Editing an antibody Fv against the mid2 PH domain

The target is the PH domain of septin ring organizing protein mid2 from Schizosaccharomyces pombe: TLLCDGYLCQQGGDCPYWRRRYFQLIGSKLVAFQQFSKVRRATIDLSEATHIVDDNHYSDEEELEGYLYFESGFRIIFSNGDYIDFYAETVGEKDEWMSTLRQHLG

The starting heavy (HC) and light (LC) chains, each numbered sequentially: VH: QVQLVQSGAEVKKPGSSVKVSCKASGGTFSYSIISWVRQAPGQGLEWMGGIYPIVGVTNYAQKFQGRVTITADESTSTAYMELSSLRSEDTAVYYCARENRRVRHTLLIWGQGTMVTVSS VL: DIQMTQSPSTLSASVGDRVTITCRASRDIYKSLAWYQQKPGKAPKLLIYLADTLQSGVPSRFSGSGSGTEFTLTISSLQPDDFATYYCQQNLSSTPGTFGGGTKVEIK

Backbone model:
Amino acid sequence: TLLCDGYLCQQGGDCPYWRRRYFQLIGSKLVAFQQFSKVRRATIDLSEATHIVDDNHYSDEEELEGYLYFESGFRIIFSNGDYIDFYAETVGEKDEWMSTLRQHLG
Amino acid sequence: QVQLVQSGAEVKKPGSSVKVSCKASGGTFSYSIISWVRQAPGQGLEWMGGIYPIVGVTNYAQKFQGRVTITADESTSTAYMELSSLRSEDTAVYYCARENRRVRHTLLIWGQGTMVTVSS
Amino acid sequence: DIQMTQSPSTLSASVGDRVTITCRASRDIYKSLAWYQQKPGKAPKLLIYLADTLQSGVPSRFSGSGSGTEFTLTISSLQPDDFATYYCQQNLSSTPGTFGGGTKVEIK
């Protein structure tokens, strides 16, 4: 069942650099698709995800890394301590993603 | 202006425990991963574990699983690392370090280190 | 776990020499690698992240290269301040064994 969809930029998991992808949240899986097709590019299994946290508190960092979206970032944290970073195109989209993801964790 | 200041050197007997503190000043303590890295005399760096203070999620190196406990107190901006069942090979300098928030797992800000000596 | 193999373990060099240190990962870590410098009695200092990007304040004689499994740190003209031990660290995951064994650069 499709719970939410939209564009997110991802870093972590199979993305060593920031990459813009179209995502669908389907059951417990966050599925990335190839743009302009229905071909799956990657799947992030959220069954081990434990926390969804706000990740736009960069004002105290010593160095800016060229982030485009300081206010729309969030992080998914997994039970093994690993994490995947995202940012949405708007704060409203971030809030919708975080709300929907949090409902699915628990 | 972010600083990490660690507690002072300790001398411990085998079988005991040690708890090292790491106080952050400046910056956003709760949203930064704090890692603990140790270095035995003349040896290399060894990652022990880390904590994400806002949620309390910890991750430990398998070598230390069961002996190390990492905690954080947001109200005092202080992280703690406790190592139990100490042995002579646990003699080392213990560092806390804060991850770079923009570059995954990279350790940008380091504490000054705490020497822990385990001897009879 | 990802194993990091660093070579050489010790390197003797003179001021002005070009110094190259290598680090090999047991699997593809893309460009998720950092280099640190450590002087005796001091905490490590970040030099390079993302394999080839200099941390702010690091002299331009330091450079990094590589991707995948093979990485190098180069000091184009060694200075007296550069005699230290250098460590690589994989940053793809926070699992044990993230650091290489270190390379001590000594005065010849």

All structures here are modeled, so every binding effect is a prediction rather than a measurement.

The first step is HC Tyr52→Phe + Val55→Leu + Arg101→Gln. Tyr52 rests on target Val53, Arg75 and Ile77, and Val55 on target His51. Arg101 forms a salt bridge with target Asp55 and contacts His57 and Tyr58. The variant is a poorer predicted binder than the start. It has no reliable pose, so no single edit can be blamed.

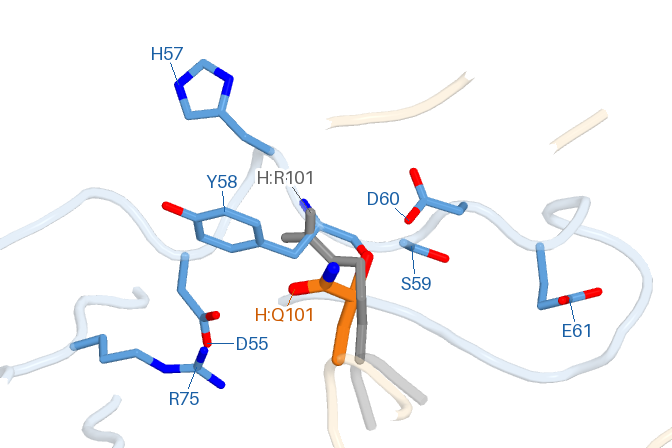
HC Arg101→Gln near target Asp55, His57 and Tyr58, with the old side chain gray, the new one orange and the target blue. In every panel, a dashed line is a polar contact in that particular model; the description keeps to bonds found in a majority of the models.

HC Val55→Gln + His105→Val changes residues lying against target His51 and Tyr83, respectively. The calculation disfavors the pair. The pose is uncertain, though added polarity at 55 or a lost ring at 105 could weaken packing.

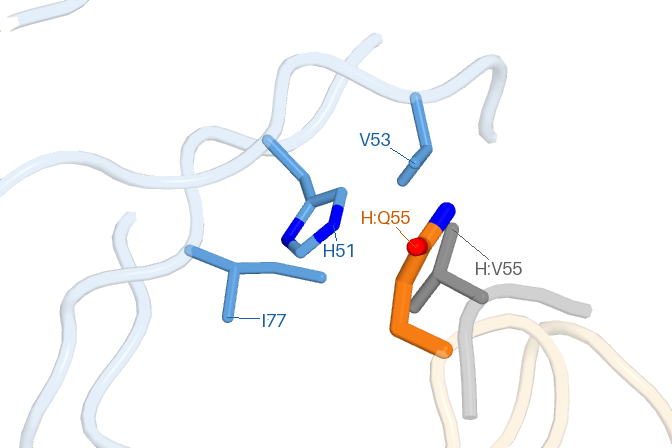
HC Val55→Gln near target His51, Val53 and Ile77.

Next comes HC Val57→Ile + Arg101→Leu + Arg102→Gly. Val57 touches target Ile77, Arg101 pairs with target Asp55, and Arg102 lies along target Tyr58, Tyr67 and Phe70. These edits are expected to reduce affinity. No dependable pose emerges; glycine may give up packing and loosen the CDR-H3 loop.

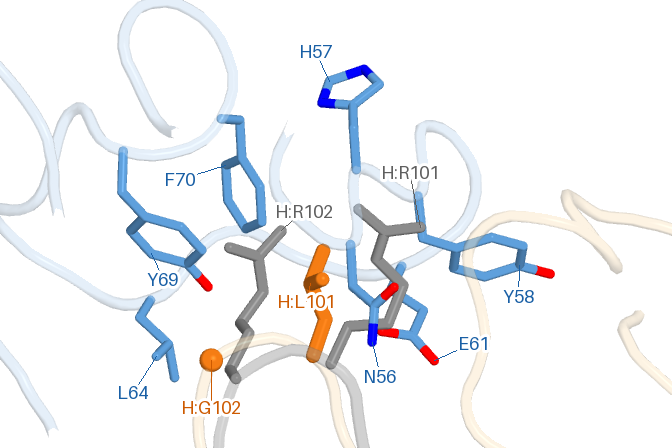
HC Arg101→Leu + Arg102→Gly near target Tyr58, Tyr69 and Phe70.

In HC Asn100→Ser + Arg101→Lys + LC Lys31→Glu, Asn100 grazes target Glu65, Arg101 holds its salt bridge, and Lys31 has no lasting contact. The set is predicted to diminish binding. The complex is too uncertain to interpret, but keeping a positive charge at 101 is not enough here.

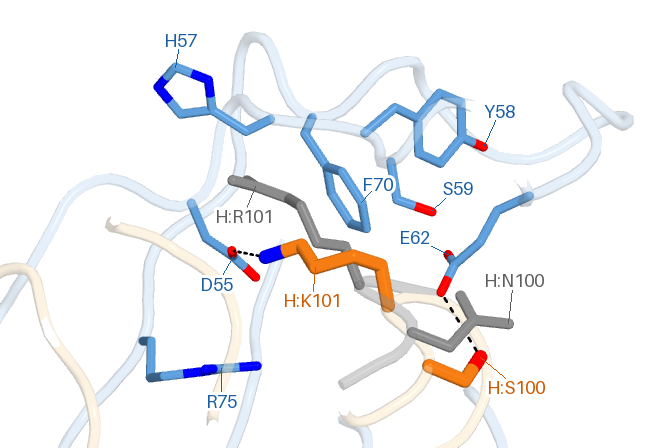
HC Arg101→Lys + Asn100→Ser near target Asp55, Tyr58 and Glu62.

HC Glu99→Lys replaces a hydrogen-bond partner of target Tyr83. The calculation disfavors it. The pose is again unresolved; another positive charge might unsettle this arginine-rich loop.

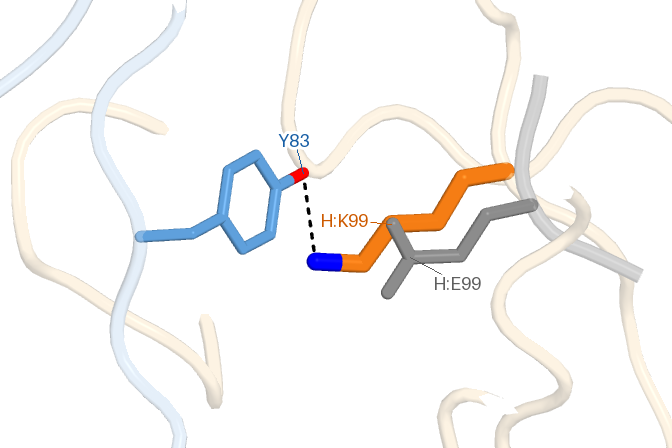
HC Glu99→Lys near target Tyr83.

The next step is HC Arg104→His + LC Tyr30→Asp. Arg104 forms salt bridges with target Asp82 and Asp85 and contacts Gln11, Gly12 and Tyr83, while Tyr30 touches target Pro16. Predicted binding is about unchanged, and the start remains the current lead. His104 hydrogen-bonds to target Asp85 and the Gln11 backbone, perhaps offsetting the lost salt bridges. Asp30 still meets target Pro16.

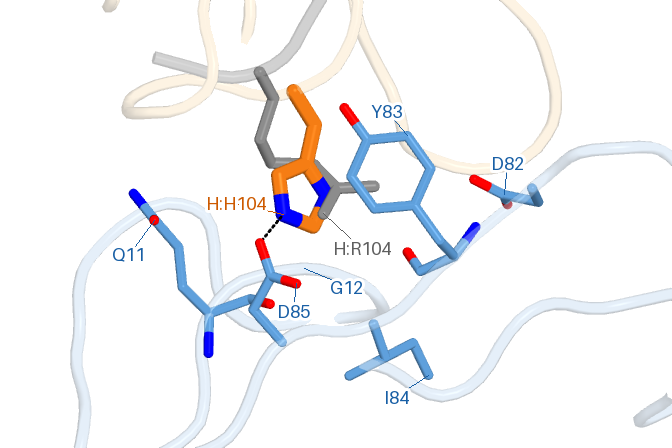
HC Arg104→His near target Gln11, Asp82, Tyr83 and Asp85.

LC Ser32→Tyr enlarges a CDR-L1 residue that only brushes target Pro16. This is a better predicted binder and becomes the current lead. The tyrosine covers target Gly12, Gly13 and Pro16 and hydrogen-bonds to the Gly13 and Cys15 backbone. Glycines leave the main chain exposed, which probably suits a flat ring with a polar tip.

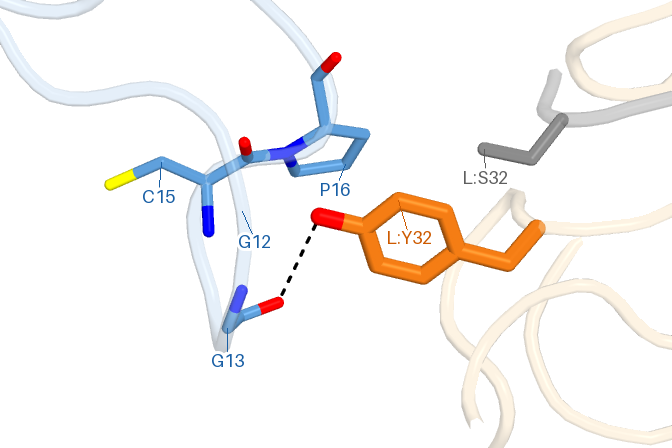
LC Ser32→Tyr near target Gly12, Gly13, Cys15 and Pro16.

HC Thr28→Asn + Pro53→Val + Val103→Leu alters peripheral positions: Thr28 skims target Tyr58, and the others make no consistent contact. The trio is favored by the calculation and is carried forward. None of the new residues holds a steady contact. Elsewhere, HC Arg98 gains a salt bridge with target Glu62 and HC Val55 reaches target Ile77, while HC Glu99 loses its hydrogen bond. The benefit may come indirectly from loop shape.

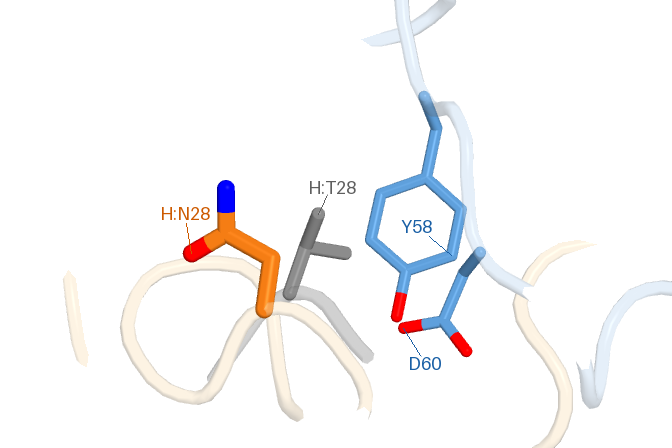
HC Thr28→Asn near target Tyr58 and Asp60.

HC Tyr52→Asp + LC Leu50→Gln follows. Tyr52 hydrogen-bonds to target Arg75 and packs against it and Ile77; Leu50 leans on target Tyr17. Affinity is expected to fall sharply. Asp52 scarcely reaches target Ile77, whereas Gln50 keeps the Tyr17 contact and bonds to the target's Pro16 backbone. Lost nonpolar packing is a plausible cause, though the edits cannot be separated.

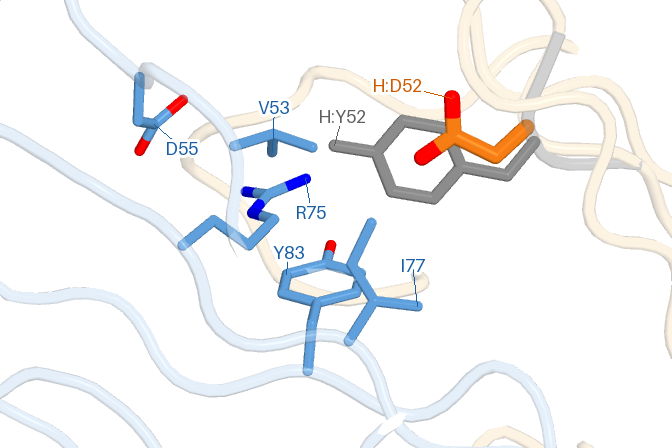
HC Tyr52→Asp near target Arg75 and Ile77.

HC Val55→Phe + LC Leu50→Tyr puts rings where valine meets target His51 and Ile77 and leucine meets target Tyr17. The result is a much poorer predicted binder. Yet Phe55 adds target Val53 and Tyr50 hydrogen-bonds to target Gln11. These contacts do not explain the drop, although HC Tyr52 stops packing on target Arg75, which could reflect crowding.

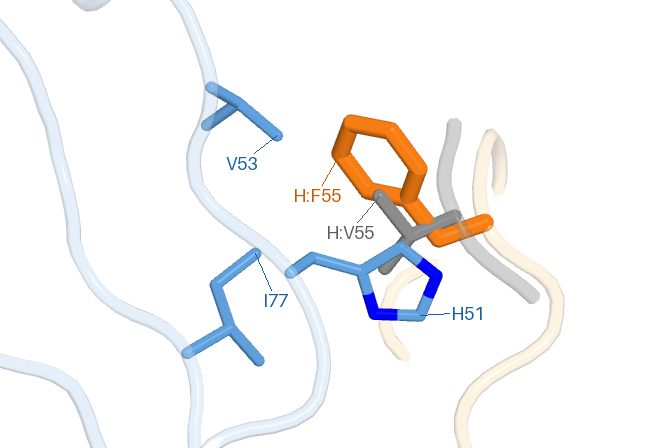
HC Val55→Phe near target His51, Val53 and Ile77.

HC Tyr31→Asp changes a residue with no stable contact in the current lead. The calculation is essentially indifferent, and the edit is not kept. Asp31 hydrogen-bonds to target His57, a gain perhaps canceled by the cost of shedding water.

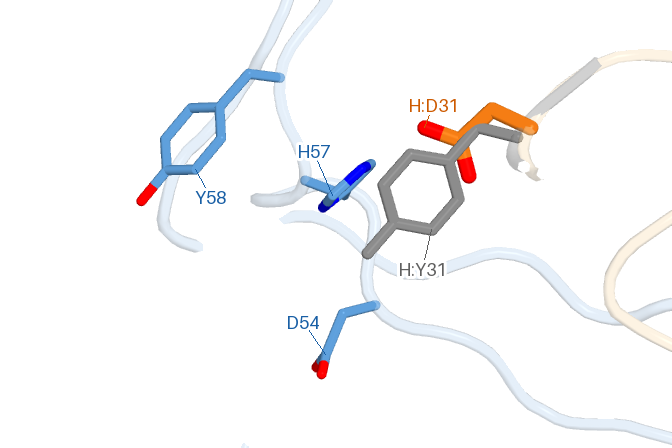
HC Tyr31→Asp near target Asp54, His57 and Tyr58.

With LC Asp52→Ile, the outgoing residue lightly touches target Tyr17. The edit is predicted to diminish binding. Isoleucine finds no partner, the pose shifts, and HC Asn59 loses target Asn80. The aspartate may help by shaping its own loop.

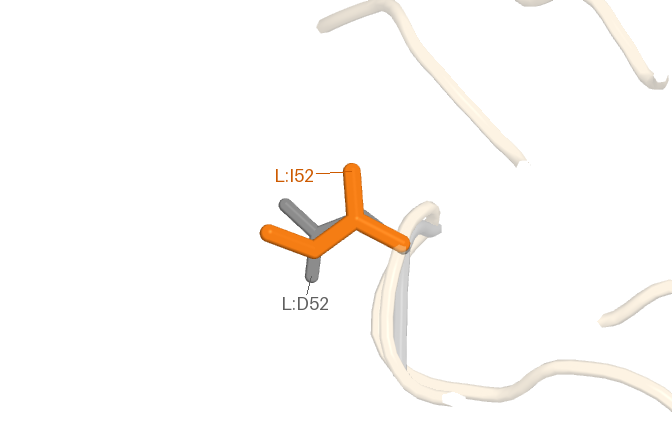
LC Asp52→Ile, with the old binder overlaid on the new pose and no target residue close enough to draw.

LC Tyr32→Lys replaces the ring covering the target's Gly12–Pro16 loop. This is expected to reduce affinity. Lysine makes no lasting contact and the binder moves. Since serine also fares worse than tyrosine, the ring and its hydroxyl probably matter more than length.

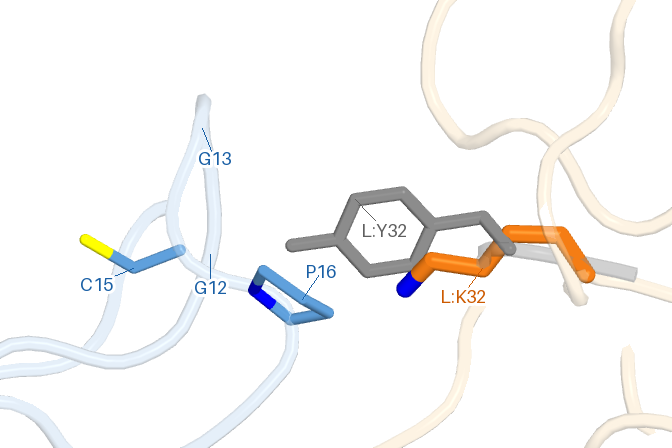
LC Tyr32→Lys near target Gly12, Gly13, Cys15 and Pro16.

Next is HC Arg101→Pro + LC Gln55→Lys. Arg101 pairs with target Asp55 but also sits near the like-charged target Arg75; Gln55 has no steady partner. The pair is predicted to boost binding and becomes the current lead. Pro101 nestles against target Tyr58, Leu64 and Tyr67, with backbone hydrogen bonds to Arg75 and Tyr83. Lys55 forms a salt bridge with target Glu63 and touches Glu65. Proline may stiffen the loop and ease repulsion while lysine complements an acidic patch, but their shares are unknown.

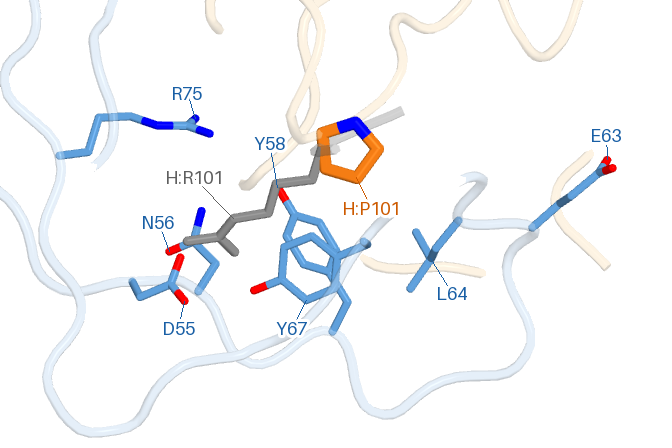
HC Arg101→Pro near target Tyr58, Leu64, Tyr67 and Arg75.

HC Tyr52→Ile swaps the ring contacting target Arg75 and Ile77 for a branched side chain. Predicted affinity holds roughly level, so tyrosine stays. Isoleucine packs against target Ile77 and Gly81, suggesting that nonpolar contact can substitute for the Arg75 hydrogen bond.

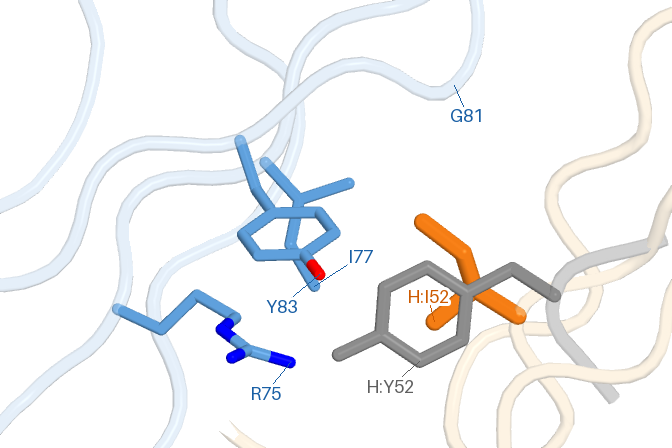
HC Tyr52→Ile near target Arg75, Ile77 and Gly81.

HC Asn100→Ala + Pro101→Arg changes a hydrogen-bond partner of the target's Glu65 backbone and the proline beside target Tyr58, Leu64 and Tyr67. The calculation disfavors this pair. Ala100 loses that bond. Arg101 regains target Asp55 but sits near Arg75 and does not pack on Tyr58 or Leu64. Either edit could be responsible.

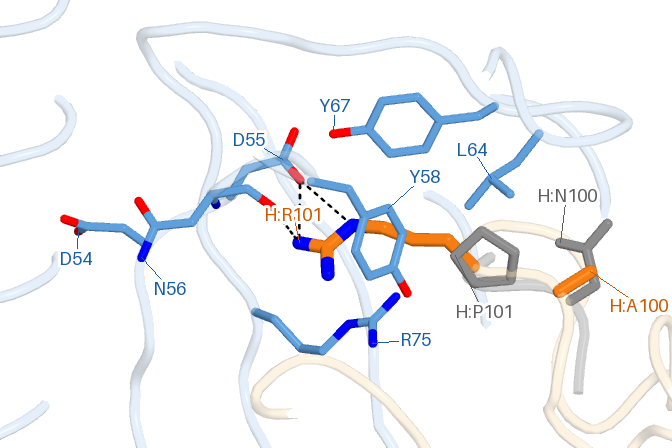
HC Pro101→Arg + Asn100→Ala near target Asp55, Leu64, Tyr67 and Arg75.

HC Ser32→Met + Pro101→Arg + LC Thr53→Asn replaces that same proline, a serine without steady contacts, and a threonine grazing target Tyr17. The variant is a poorer predicted binder. Met32 finds no partner, Asn53 hydrogen-bonds to target Tyr17, and Arg101 lies against target Tyr58 and Glu62. As in the previous step, HC Arg102 loses packing on target Asp85 and HC Leu103 its bond to target Tyr83. This suggests, without proving, that proline organizes the loop.

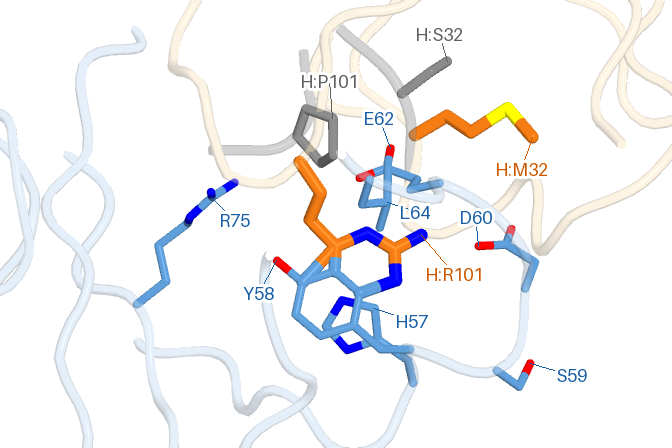
HC Pro101→Arg + Ser32→Met near target Tyr58, Glu62 and Leu64.

The best design carries HC Thr28→Asn + Pro53→Val + Arg101→Pro + Val103→Leu and LC Ser32→Tyr + Gln55→Lys. It is a far better predicted binder than the start, with a confidently modeled interface: VH: QVQLVQSGAEVKKPGSSVKVSCKASGGNFSYSIISWVRQAPGQGLEWMGGIYVIVGVTNYAQKFQGRVTITADESTSTAYMELSSLRSEDTAVYYCARENPRLRHTLLIWGQGTMVTVSS VL: DIQMTQSPSTLSASVGDRVTITCRASRDIYKYLAWYQQKPGKAPKLLIYLADTLKSGVPSRFSGSGSGTEFTLTISSLQPDDFATYYCQQNLSSTPGTFGGGTKVEIK

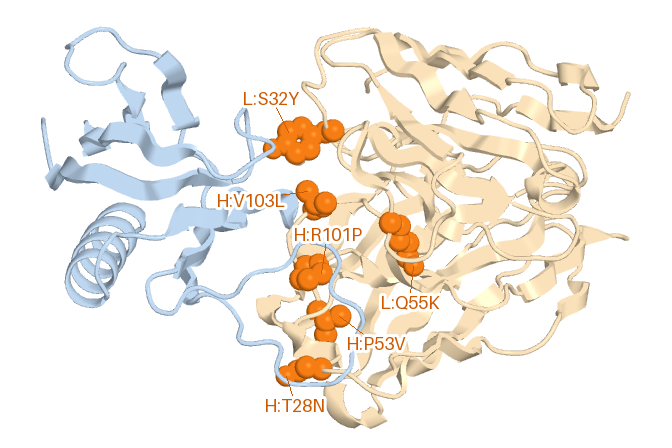
The final complex, with the target pale blue, the binder pale orange and the changed side chains as orange spheres.

The predictions favor tyrosine at LC 32, against the target's Gly13–Pro16 loop; this is the only gain traced to a single edit. They also favor a CDR-H3 with HC Pro101 against target Tyr58, Leu64 and Tyr67, and backbone hydrogen bonds to target Tyr83. Positive side chains suit the target's acidic residues: HC Arg98 meets Glu62, HC Arg102 meets Asp55 and Asp85, and LC Lys55 meets Glu63. HC Arg104 meets target Asp82, though histidine was tolerated there in an early pair. HC 52 accepts tyrosine or isoleucine over target Ile77.

The calculations argue against lysine at HC 99 or LC 32 and isoleucine at LC 52. With less certainty, they discourage restoring HC Arg101, placing aspartate at HC 52, enlarging HC Val55 or replacing LC Leu50, which changed in both of the largest predicted losses.